The target was a response regulator receiver domain-containing protein from Streptomyces.

Target sequence: MTAVPGPITVVIADDERTVRESLALILEAQPDLEVVATAADGETALRTCTELRPDVALLDVRMPGRDGLWVLAALAGRGLVGPGPGAVQVLMLTTFDHARYQADAVAHGARGVLLKSLPWEELVAQVRAAHGARHRG

Starting minibinder sequence: SRIEAFAALLQIFNRAGNVPERARESGGEDPEKALDEIEREGLRIIEENDLEEYKPDFLSYMKRIREEQ

This is the structural model for those sequences.
């Protein structure tokens, strides 16, 4: 057996408890993933991602007050988003797929925009791909 | 399985959350009827998969979505 690297660390931000807990359960069922924190609002998400520097952040676009795009922009302004090692790879989550949201999120440095309705296997694959893309940079 | 049960519940939350947006865009869809059907399906998923812990959260969410109509 080759040495096993540490798990891919994930932060989940969504204002709806059931959504946060469902996403956490799905991701933590994977042996290579660890949800290191969840956040119910944007300010908590920004603080948590800044402090923990997770490999991947899943940010709900629509949160009351400071929304997910605000969090993304704030992380980018702090130099915490991008392709380099140690950067947080951001995947935005949305209930509604508009091409404009995808363009705006990528322009601010997100790896992509995912529908919350995505099959869970694909959600897991996207988290893994976001982490892998960091190593290519 | 437990993963599939939570994934199904996520789908219910996503479908309900889209009803106000679809109503504004479509003009012809009956959002109250759509939300009633979604709620019924969500409650069935909760009951069939032993997810009663999440029932209050789900019903509160459905109330908020209806108030956005």
């Amino acid at each position: 057996m080759t040495a096993v690297p540490g798990p891919i660390t994930v932060v989940i931000a969504d204002d709806e408890r059931t959504v946060r807990e469902s996403l956490a359960l799905i991701l933590e069922a994977q042996p290579d993933l660890e949800v290191v924190a969840t956040a119910a609002d944007g300010e908590t998400a920004l603080r948590t991602c800044t402090e923990l520097r997770p490999d991947v952040a899943l940010l709900d676009v629509r949160m009351p007050g400071r929304d997910g795009l605000w969090v993304l922009a704030a992380l980018a302004g702090r130099g915490l988003v991008g392709p380099g090692p140690g950067a947080v790879q951001v995947l935005m989550l949305t209930t509604f797929d508009h091409a404009r949201y995808q363009a705006d999120a990528v322009a601010h440095g997100a790896r992509g925009v995912l529908l919350k309705s995505l099959p869970w296997e694909e959600l897991v694959a996207q988290v893994r791909a976001a982490h892998g893309a960091r190593h290519r940079g | 399985s437990r993963i599939e049960a939570f994934a199904a519940l996520l789908q219910i939350f996503n479908r309900a959350g889209n009803v106000p947006e679809r109503a504004r865009e479509s003009g012809g869809e009956d959002p109250e009827k759509a939300l009633d059907e979604i709620e019924r399906e969500g409650l069935r998923i909760i009951e069939e998969n032993d997810l009663e812990e999440y029932k209050p959260d789900f019903l509160s969410y459905m109330k908020r979505i209806r108030e956005e109509q």

All structures and changes in binding described here were predicted by computation, and none was measured.

The first design made the swap Asn14→Asp in the binder's first helix, where the asparagine had rested against target Thr95 and Ser117. It ranked about level with the starting sequence, which remained the parent. The aspartate kept both neighbours, hydrogen-bonded to Ser117 and reached target Lys116, while binder Arg2 lost touch with target Leu25. The new interactions may have only repaid the cost of partly burying a charge.

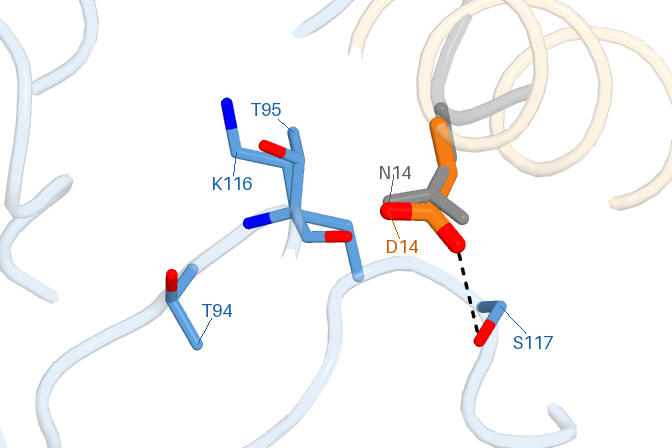
Binder Asn14→Asp, with the old side chain in gray, the new one in orange, and target Thr94, Thr95, Lys116 and Ser117 in blue. Each close-up shows one of several predicted models, with close polar atoms joined by dashes; the description keeps to bonds found in a majority of the models.

Glu53→Tyr, in the binder's third helix, replaced a glutamate that had formed a salt bridge with target Arg17 but also sat near the like charge of target Glu21. The design ranked better and became the parent. The tyrosine lay against Arg17 and hydrogen-bonded to it through both side chain and backbone, and binder Asp57 gained a hydrogen bond to target Thr18. A neutral aromatic residue probably suited this spot because it could hold the arginine without repelling the nearby acid.

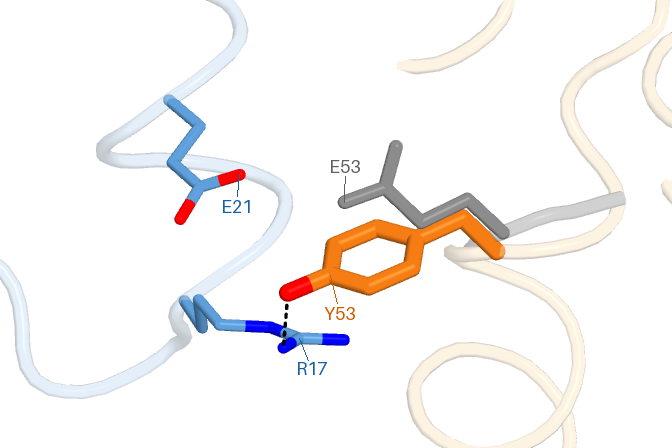
Binder Glu53→Tyr beside target Arg17 and Glu21.

The next design paired Leu10→Trp with Tyr61→Asn. Binder Leu10 had nestled against target Val19 and Leu23, and binder Tyr61 against target Glu16. It ranked far worse than the parent. No reliable bound arrangement emerged, so there were no new contacts to read. Tryptophan may have been too large for the leucine's place, but its effect could not be separated from the loss of the tyrosine.

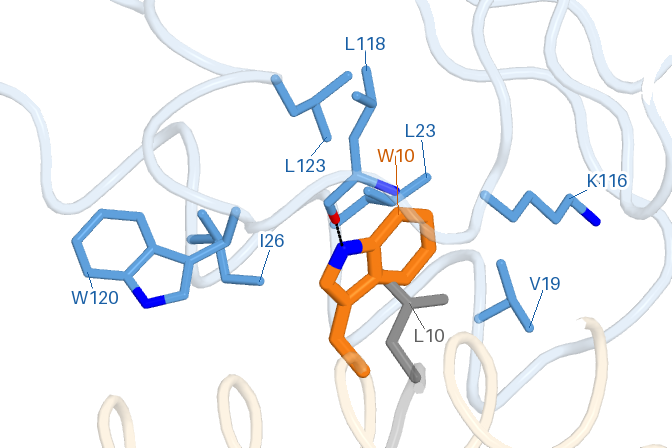
Binder Leu10→Trp among target residues including Val19, Leu23, Ile26 and Trp120.

Glu4→Ile and Asp57→Met exchanged two binder acids for nonpolar residues. Glu4 had hydrogen-bonded to target Trp120 close to target Glu121, and Asp57 had made a salt bridge with target Arg17 and a hydrogen bond with target Thr18. The pair ranked far worse, and the binder could not be placed with confidence. Neither new side chain could replace those polar bonds, a plausible cause, though either swap might have done most of the harm.

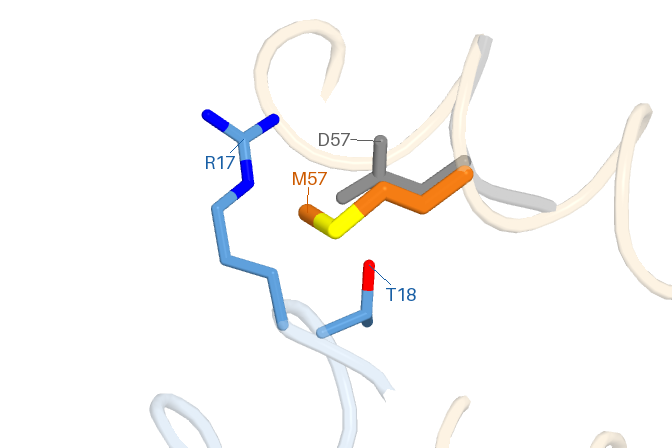
Binder Asp57→Met, laid onto the parent's pose, beside target Arg17 and Thr18.

Leu9→Tyr came with Glu68→Asp. Binder Leu9 had leaned on target Thr18, whereas binder Glu68 had only grazed target Arg62. The result ranked far worse and gave no dependable model of the complex. Crowding by the larger ring near Thr18 was one possible reason, but neither swap was tested alone.

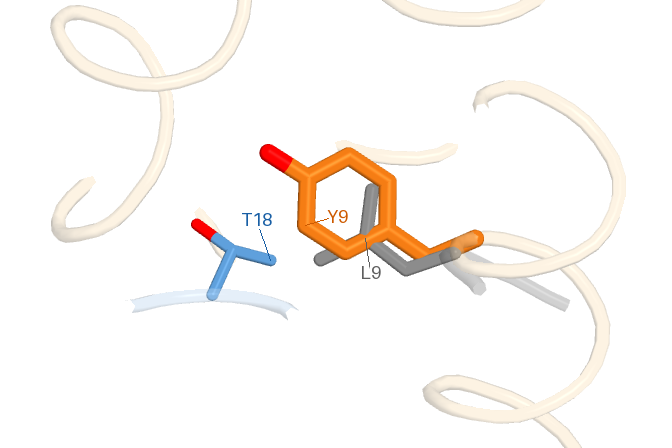
Binder Leu9→Tyr next to target Thr18.

Ile3→Phe enlarged a residue near the binder's amino terminus that had touched target Ala29 and Trp120. This ranked far worse than the parent. The ring kept those contacts and added target Leu25 and Ile26, but along the same helix binder Arg2, Gln11 and Asn18 lost their packing against target Leu25, Ser117 and Phe96, respectively. Extra bulk at one end probably shifted the helix, costing more elsewhere than it gained locally.

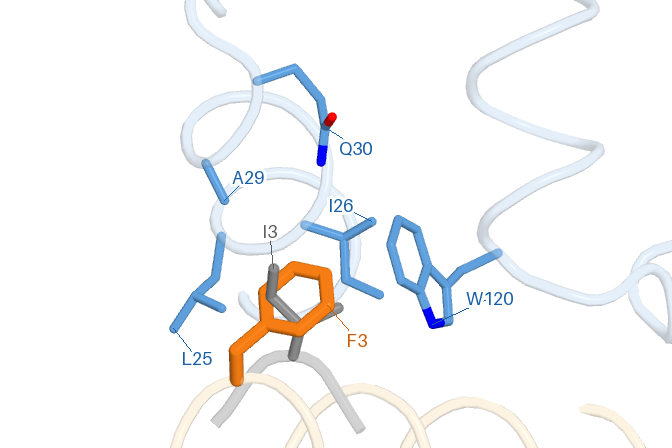
Binder Ile3→Phe with target Leu25, Ile26, Ala29, Gln30 and Trp120.

Another design combined Glu21→Met and Asp57→Glu. The binder's Glu21 had lain against target Phe96, and its Asp57 had bonded to target Arg17 and Thr18. It ranked far worse. The methionine still met Phe96, and the longer acid kept the salt bridge and hydrogen bond while adding bonds to the backbone of Arg17 and Thr18. It also came close to the negative charge of target Glu16. That repulsion may have outweighed the added bonds, although a cost from the methionine could not be excluded.

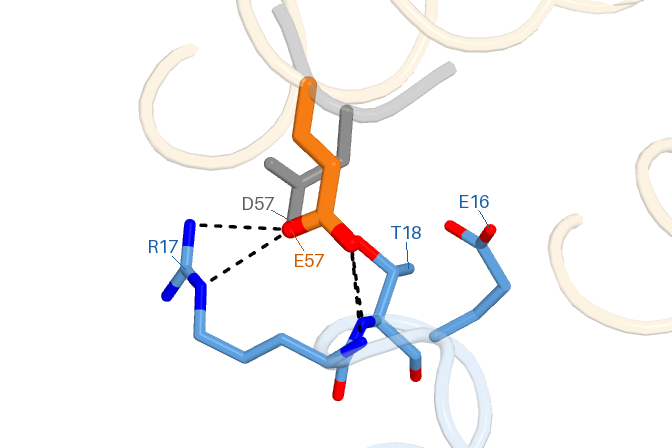
Binder Asp57→Glu near target Glu16, Arg17 and Thr18.

Arg2→Gln removed the charge from a binder residue that had touched target Leu25. The ranking hardly moved, and the parent was kept. Glutamine made the same contact, suggesting that the arginine's charge mattered little there.

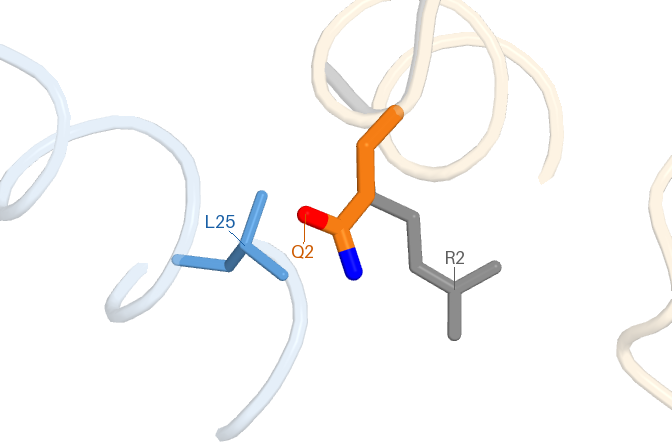
Binder Arg2→Gln beside target Leu25.

Leu10→Phe put an aromatic ring where the binder's leucine had met target Val19 and Leu23. The design ranked worse. Phenylalanine retained both partners and also reached target Lys116, so lost contacts did not explain the result. A broad, rigid ring may have fitted this hydrophobic patch less well than an aliphatic side chain.

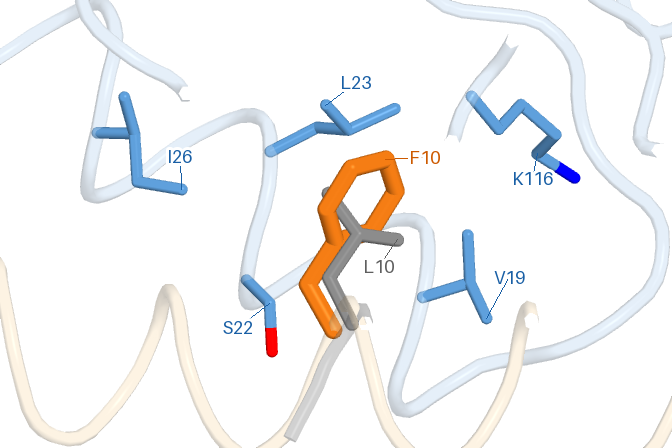
Binder Leu10→Phe among target Val19, Ser22, Leu23, Ile26 and Lys116.

Phe6→His changed a ring in the binder's first helix that had rested on target Ser22 and Leu25. It ranked better and was carried forward with Tyr53 as the new parent. Histidine preserved both contacts and added a hydrogen bond to Ser22, although binder Arg2 slipped off Leu25. The likely advantage was a ring that could still cover the leucine while offering the serine hydroxyl a polar partner.

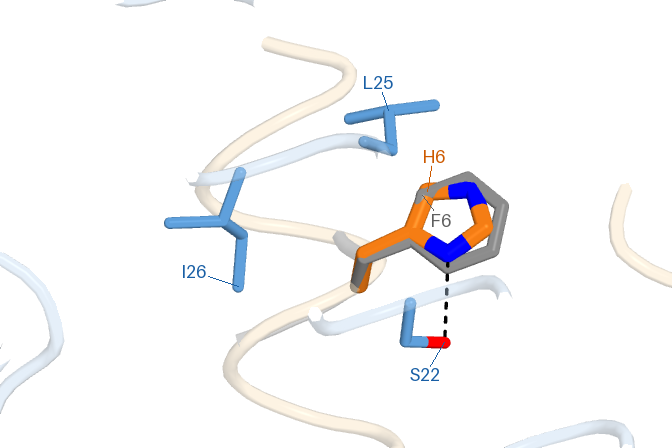
Binder Phe6→His with target Ser22, Leu25 and Ile26.

Leu9→Lys and Glu25→Arg brought positive charges to the binder's first helix, where Leu9 had contacted target Thr18 and Glu25 had contacted target Phe96. Together they ranked far worse, with no convincing placement on the target. Both designs that replaced Leu9 had now fared badly, which hinted that its nonpolar packing mattered, but each had carried a second swap.

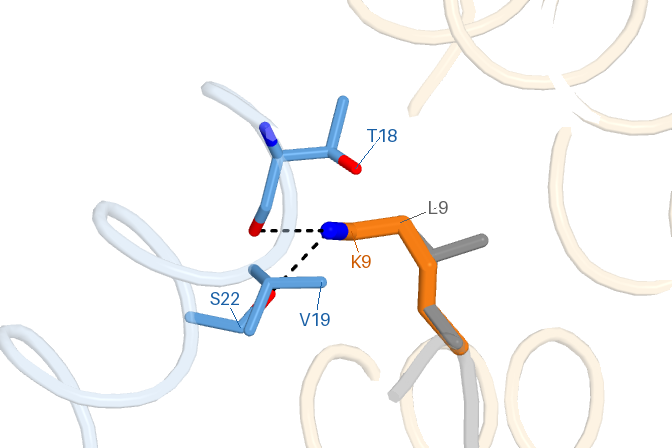
Binder Leu9→Lys near target Thr18, Val19 and Ser22.

Tyr61→Ser shortened a residue in the binder's third helix that had lain against target Glu16. This design ranked worse. Serine hydrogen-bonded to Glu16 in place of that packing. Elsewhere, binder Gln11 lost a hydrogen bond to the backbone of target Leu118, binder Arg2 regained target Leu25, and binder Arg24 moved away from target Arg62. The small hydroxyl apparently could not make up for the surface the ring had covered.

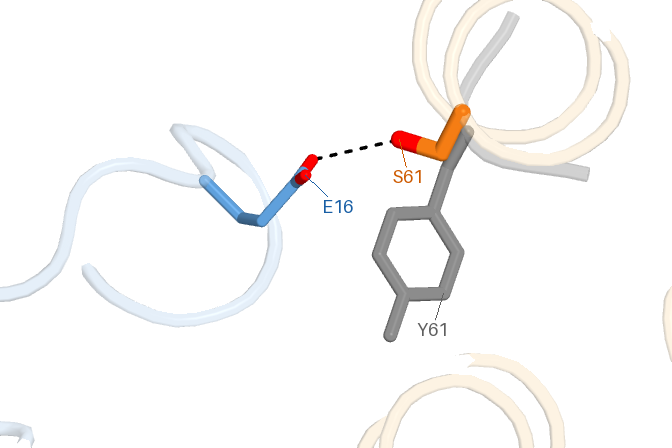
Binder Tyr61→Ser beside target Glu16.

Glu21→Arg reversed the charge of a binder residue that, in this parent, had formed a salt bridge with target Arg62 and touched target Phe96. It ranked about the same and was not kept. Arginine stayed on Phe96 without the salt bridge. Binder Asn18 gained a hydrogen bond to the backbone of target Thr95, binder Glu25 left Phe96, and binder Arg24 no longer sat near Arg62. Either these changes cancelled, or the salt bridge had been worth little.

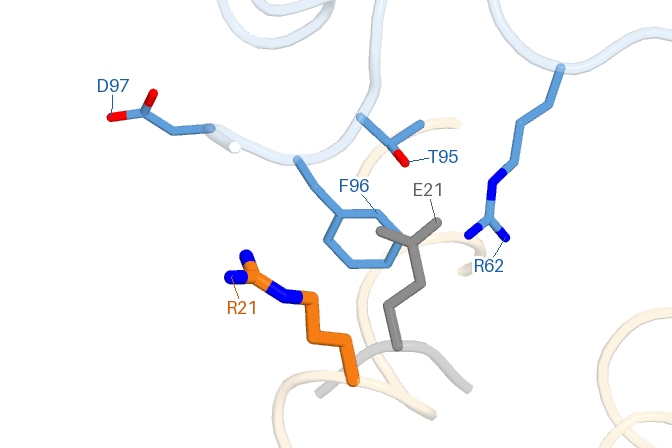
Binder Glu21→Arg with target Arg62, Thr95, Phe96 and Asp97.

His6→Leu was tried alongside Gln11→Asp. Binder His6 had hydrogen-bonded to target Ser22 and touched target Leu25, while binder Gln11 had bonded to the backbone of target Lys116, Ser117 and Leu118. The combination ranked far worse. Leucine kept the packing without the hydrogen bond, and aspartate only brushed Ser117. Binder Glu4 also lost its bond to target Trp120, while binder Ile3 picked up target Ile26. Aspartate is shorter than glutamine and lacks its hydrogen-bond donor, so the loss of polar anchors at both swapped positions was a likely cause, in unknown proportions.

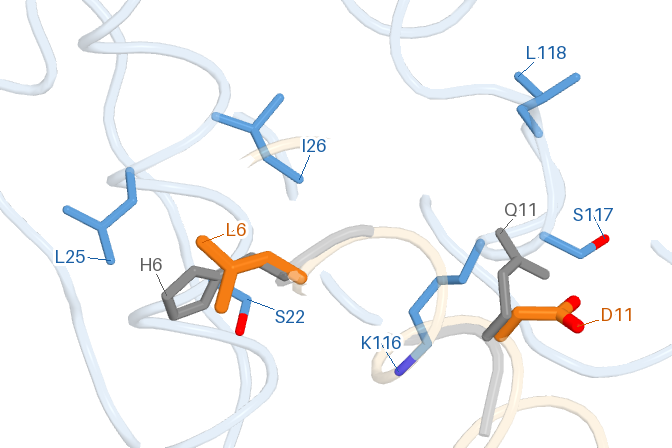
Binder His6→Leu and Gln11→Asp with target Ser22, Leu25, Ile26, Lys116, Ser117 and Leu118.

Asn18→Val and Tyr54→Asn came next. Binder Asn18 had made only glancing contact with target Thr95 and Phe96, whereas binder Tyr54 had covered target Thr18 and Glu21 and hydrogen-bonded to the latter. The design ranked worse than the parent. Valine remained just as peripheral, and Asn54 touched only Thr18. Losing the tyrosine's reach to target Glu21 seemed the likelier reason, though the swaps were not separated.

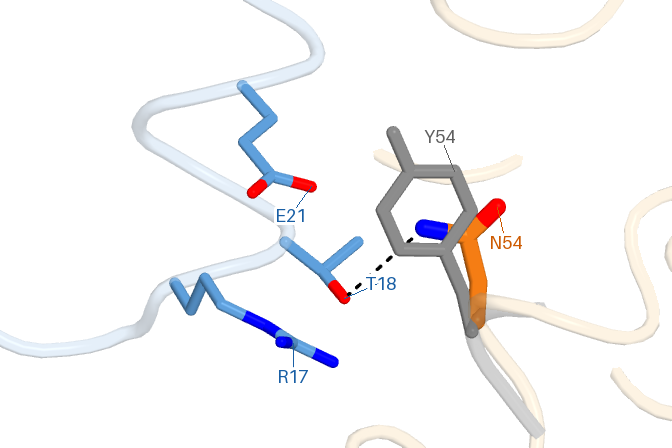
Binder Tyr54→Asn near target Arg17, Thr18 and Glu21.

Leu10→Glu placed an acid where the binder's leucine had sat against target Val19, Ser22 and Leu23. It ranked far worse, and the prediction settled on no trustworthy complex. A carboxylate in this largely nonpolar patch would probably have had to shed its water with little in return.

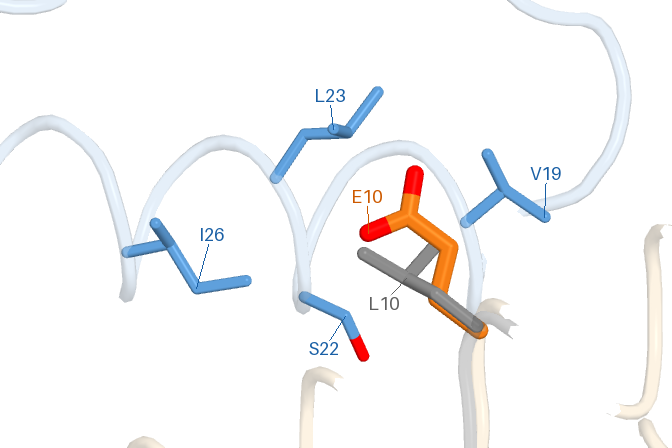
Binder Leu10→Glu, laid onto the parent's pose, among target Val19, Ser22, Leu23 and Ile26.

Glu21→His again replaced the binder glutamate that had paired with target Arg62 and touched target Phe96. The ranking was essentially unchanged, so the parent stood. Histidine kept the Phe96 contact but not the salt bridge, binder Glu25 lost Phe96, and binder Arg24 drew away from the like charge of Arg62. As with arginine, the result suggested that this position did not need a particular charge.

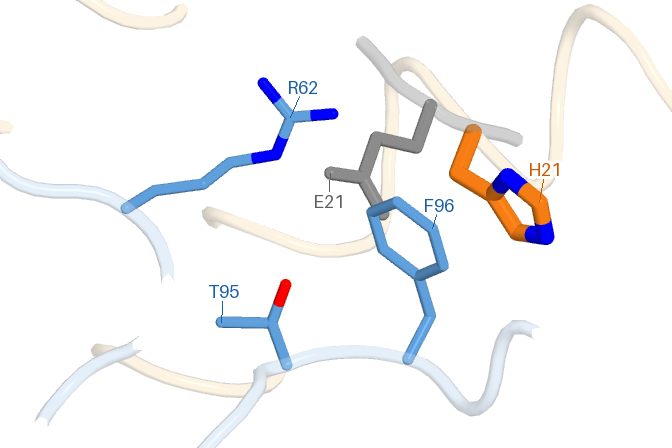
Binder Glu21→His beside target Arg62, Thr95 and Phe96.

Ile3→Val and Leu10→Val trimmed two hydrophobic residues on the binder's first helix. Ile3 had touched target Ala29 and Trp120, and Leu10 had touched target Val19, Ser22 and Leu23. The design ranked better, and both valines entered the parent. Val3 now met target Ile26 and Trp120, while Val10 held on to Val19 and Leu23. Binder Glu4 lost its bond to Trp120 but also moved clear of target Glu121, and binder Glu21 lost its salt bridge to target Arg62. Smaller side chains may have let the helix seat more comfortably, consistent with the poorer results for phenylalanine at both positions, but neither valine could be credited alone.

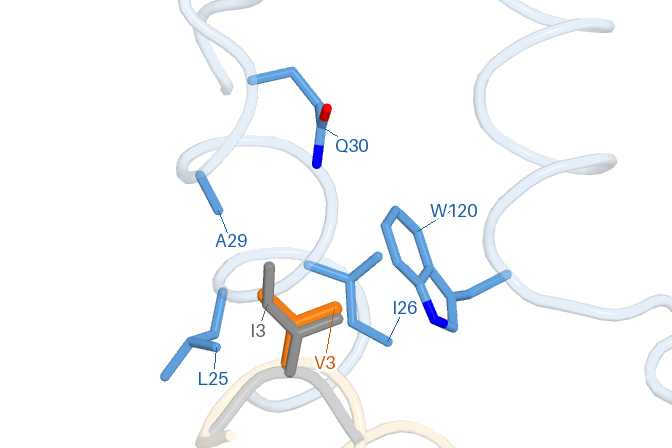
Binder Ile3→Val with target Leu25, Ile26, Ala29, Gln30 and Trp120.

Val10→Gly was combined with Tyr54→Leu. Binder Val10 had packed against target Val19 and Leu23, and binder Tyr54 had rested on target Thr18 and Glu21, with a hydrogen bond to that glutamate. This ranked far worse and left the binder's position unresolved. Glycine removes the side chain and tends to destabilize helices, while leucine cannot supply the tyrosine's hydrogen bond, so either swap or both could have been responsible.

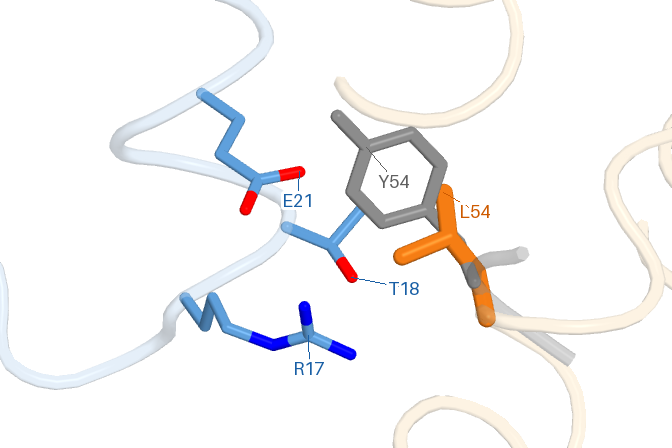
Binder Tyr54→Leu near target Arg17, Thr18 and Glu21.

The best design overall carried Ile3→Val, Phe6→His, Leu10→Val and Glu53→Tyr. It ranked far better than the starting sequence, and its interface was predicted with confidence.

Final sequence: SRVEAHAALVQIFNRAGNVPERARESGGEDPEKALDEIEREGLRIIEENDLEYYKPDFLSYMKRIREEQ

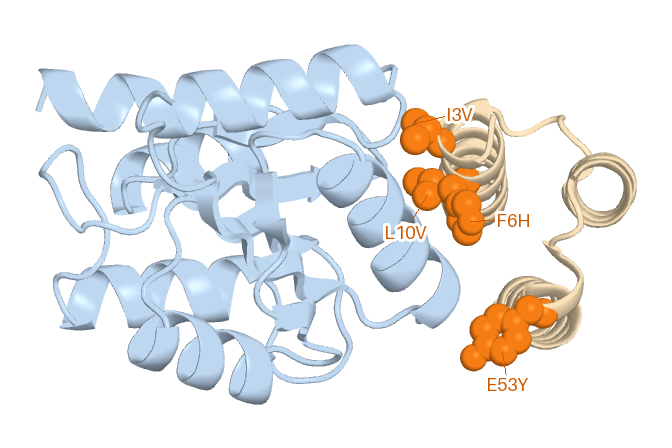
The whole final complex, with the target in pale blue, the binder in pale orange and the side chains that differ from the start as orange spheres.

Against this target, the predictions favored a first binder helix with compact nonpolar residues: Val3 against target Ile26 and Trp120, and Val10 against target Val19 and Leu23. Between them they preferred a polar ring, binder His6, that could hydrogen-bond to target Ser22 while covering target Leu25. Binder Leu9 on target Thr18 and binder Gln11 on the target backbone around Lys116 appeared worth keeping, though both were changed only in pairs. Binder Ala7, Phe13 and Arg64 also lined the modelled interface but were never varied.

On the binder's third helix, the predictions favored tyrosines at positions 53, 54 and 61, lying against target Arg17, Glu21 and Glu16, respectively, and a short acid at position 57 joining target Arg17 and Thr18. The evidence for positions 54 and 57 again came from paired swaps. Binder positions 2 and 14 tolerated the single swaps tried, as did position 21. The predictions disfavored aromatic bulk at binder positions 3 and 10, an acid at position 10, and trading the ring at position 61 for a small polar group. They also suggested keeping binder acids clear of target Glu16 and Glu21. Side chains matched to the local size and polarity did more for predicted binding than those that simply touched more of the target.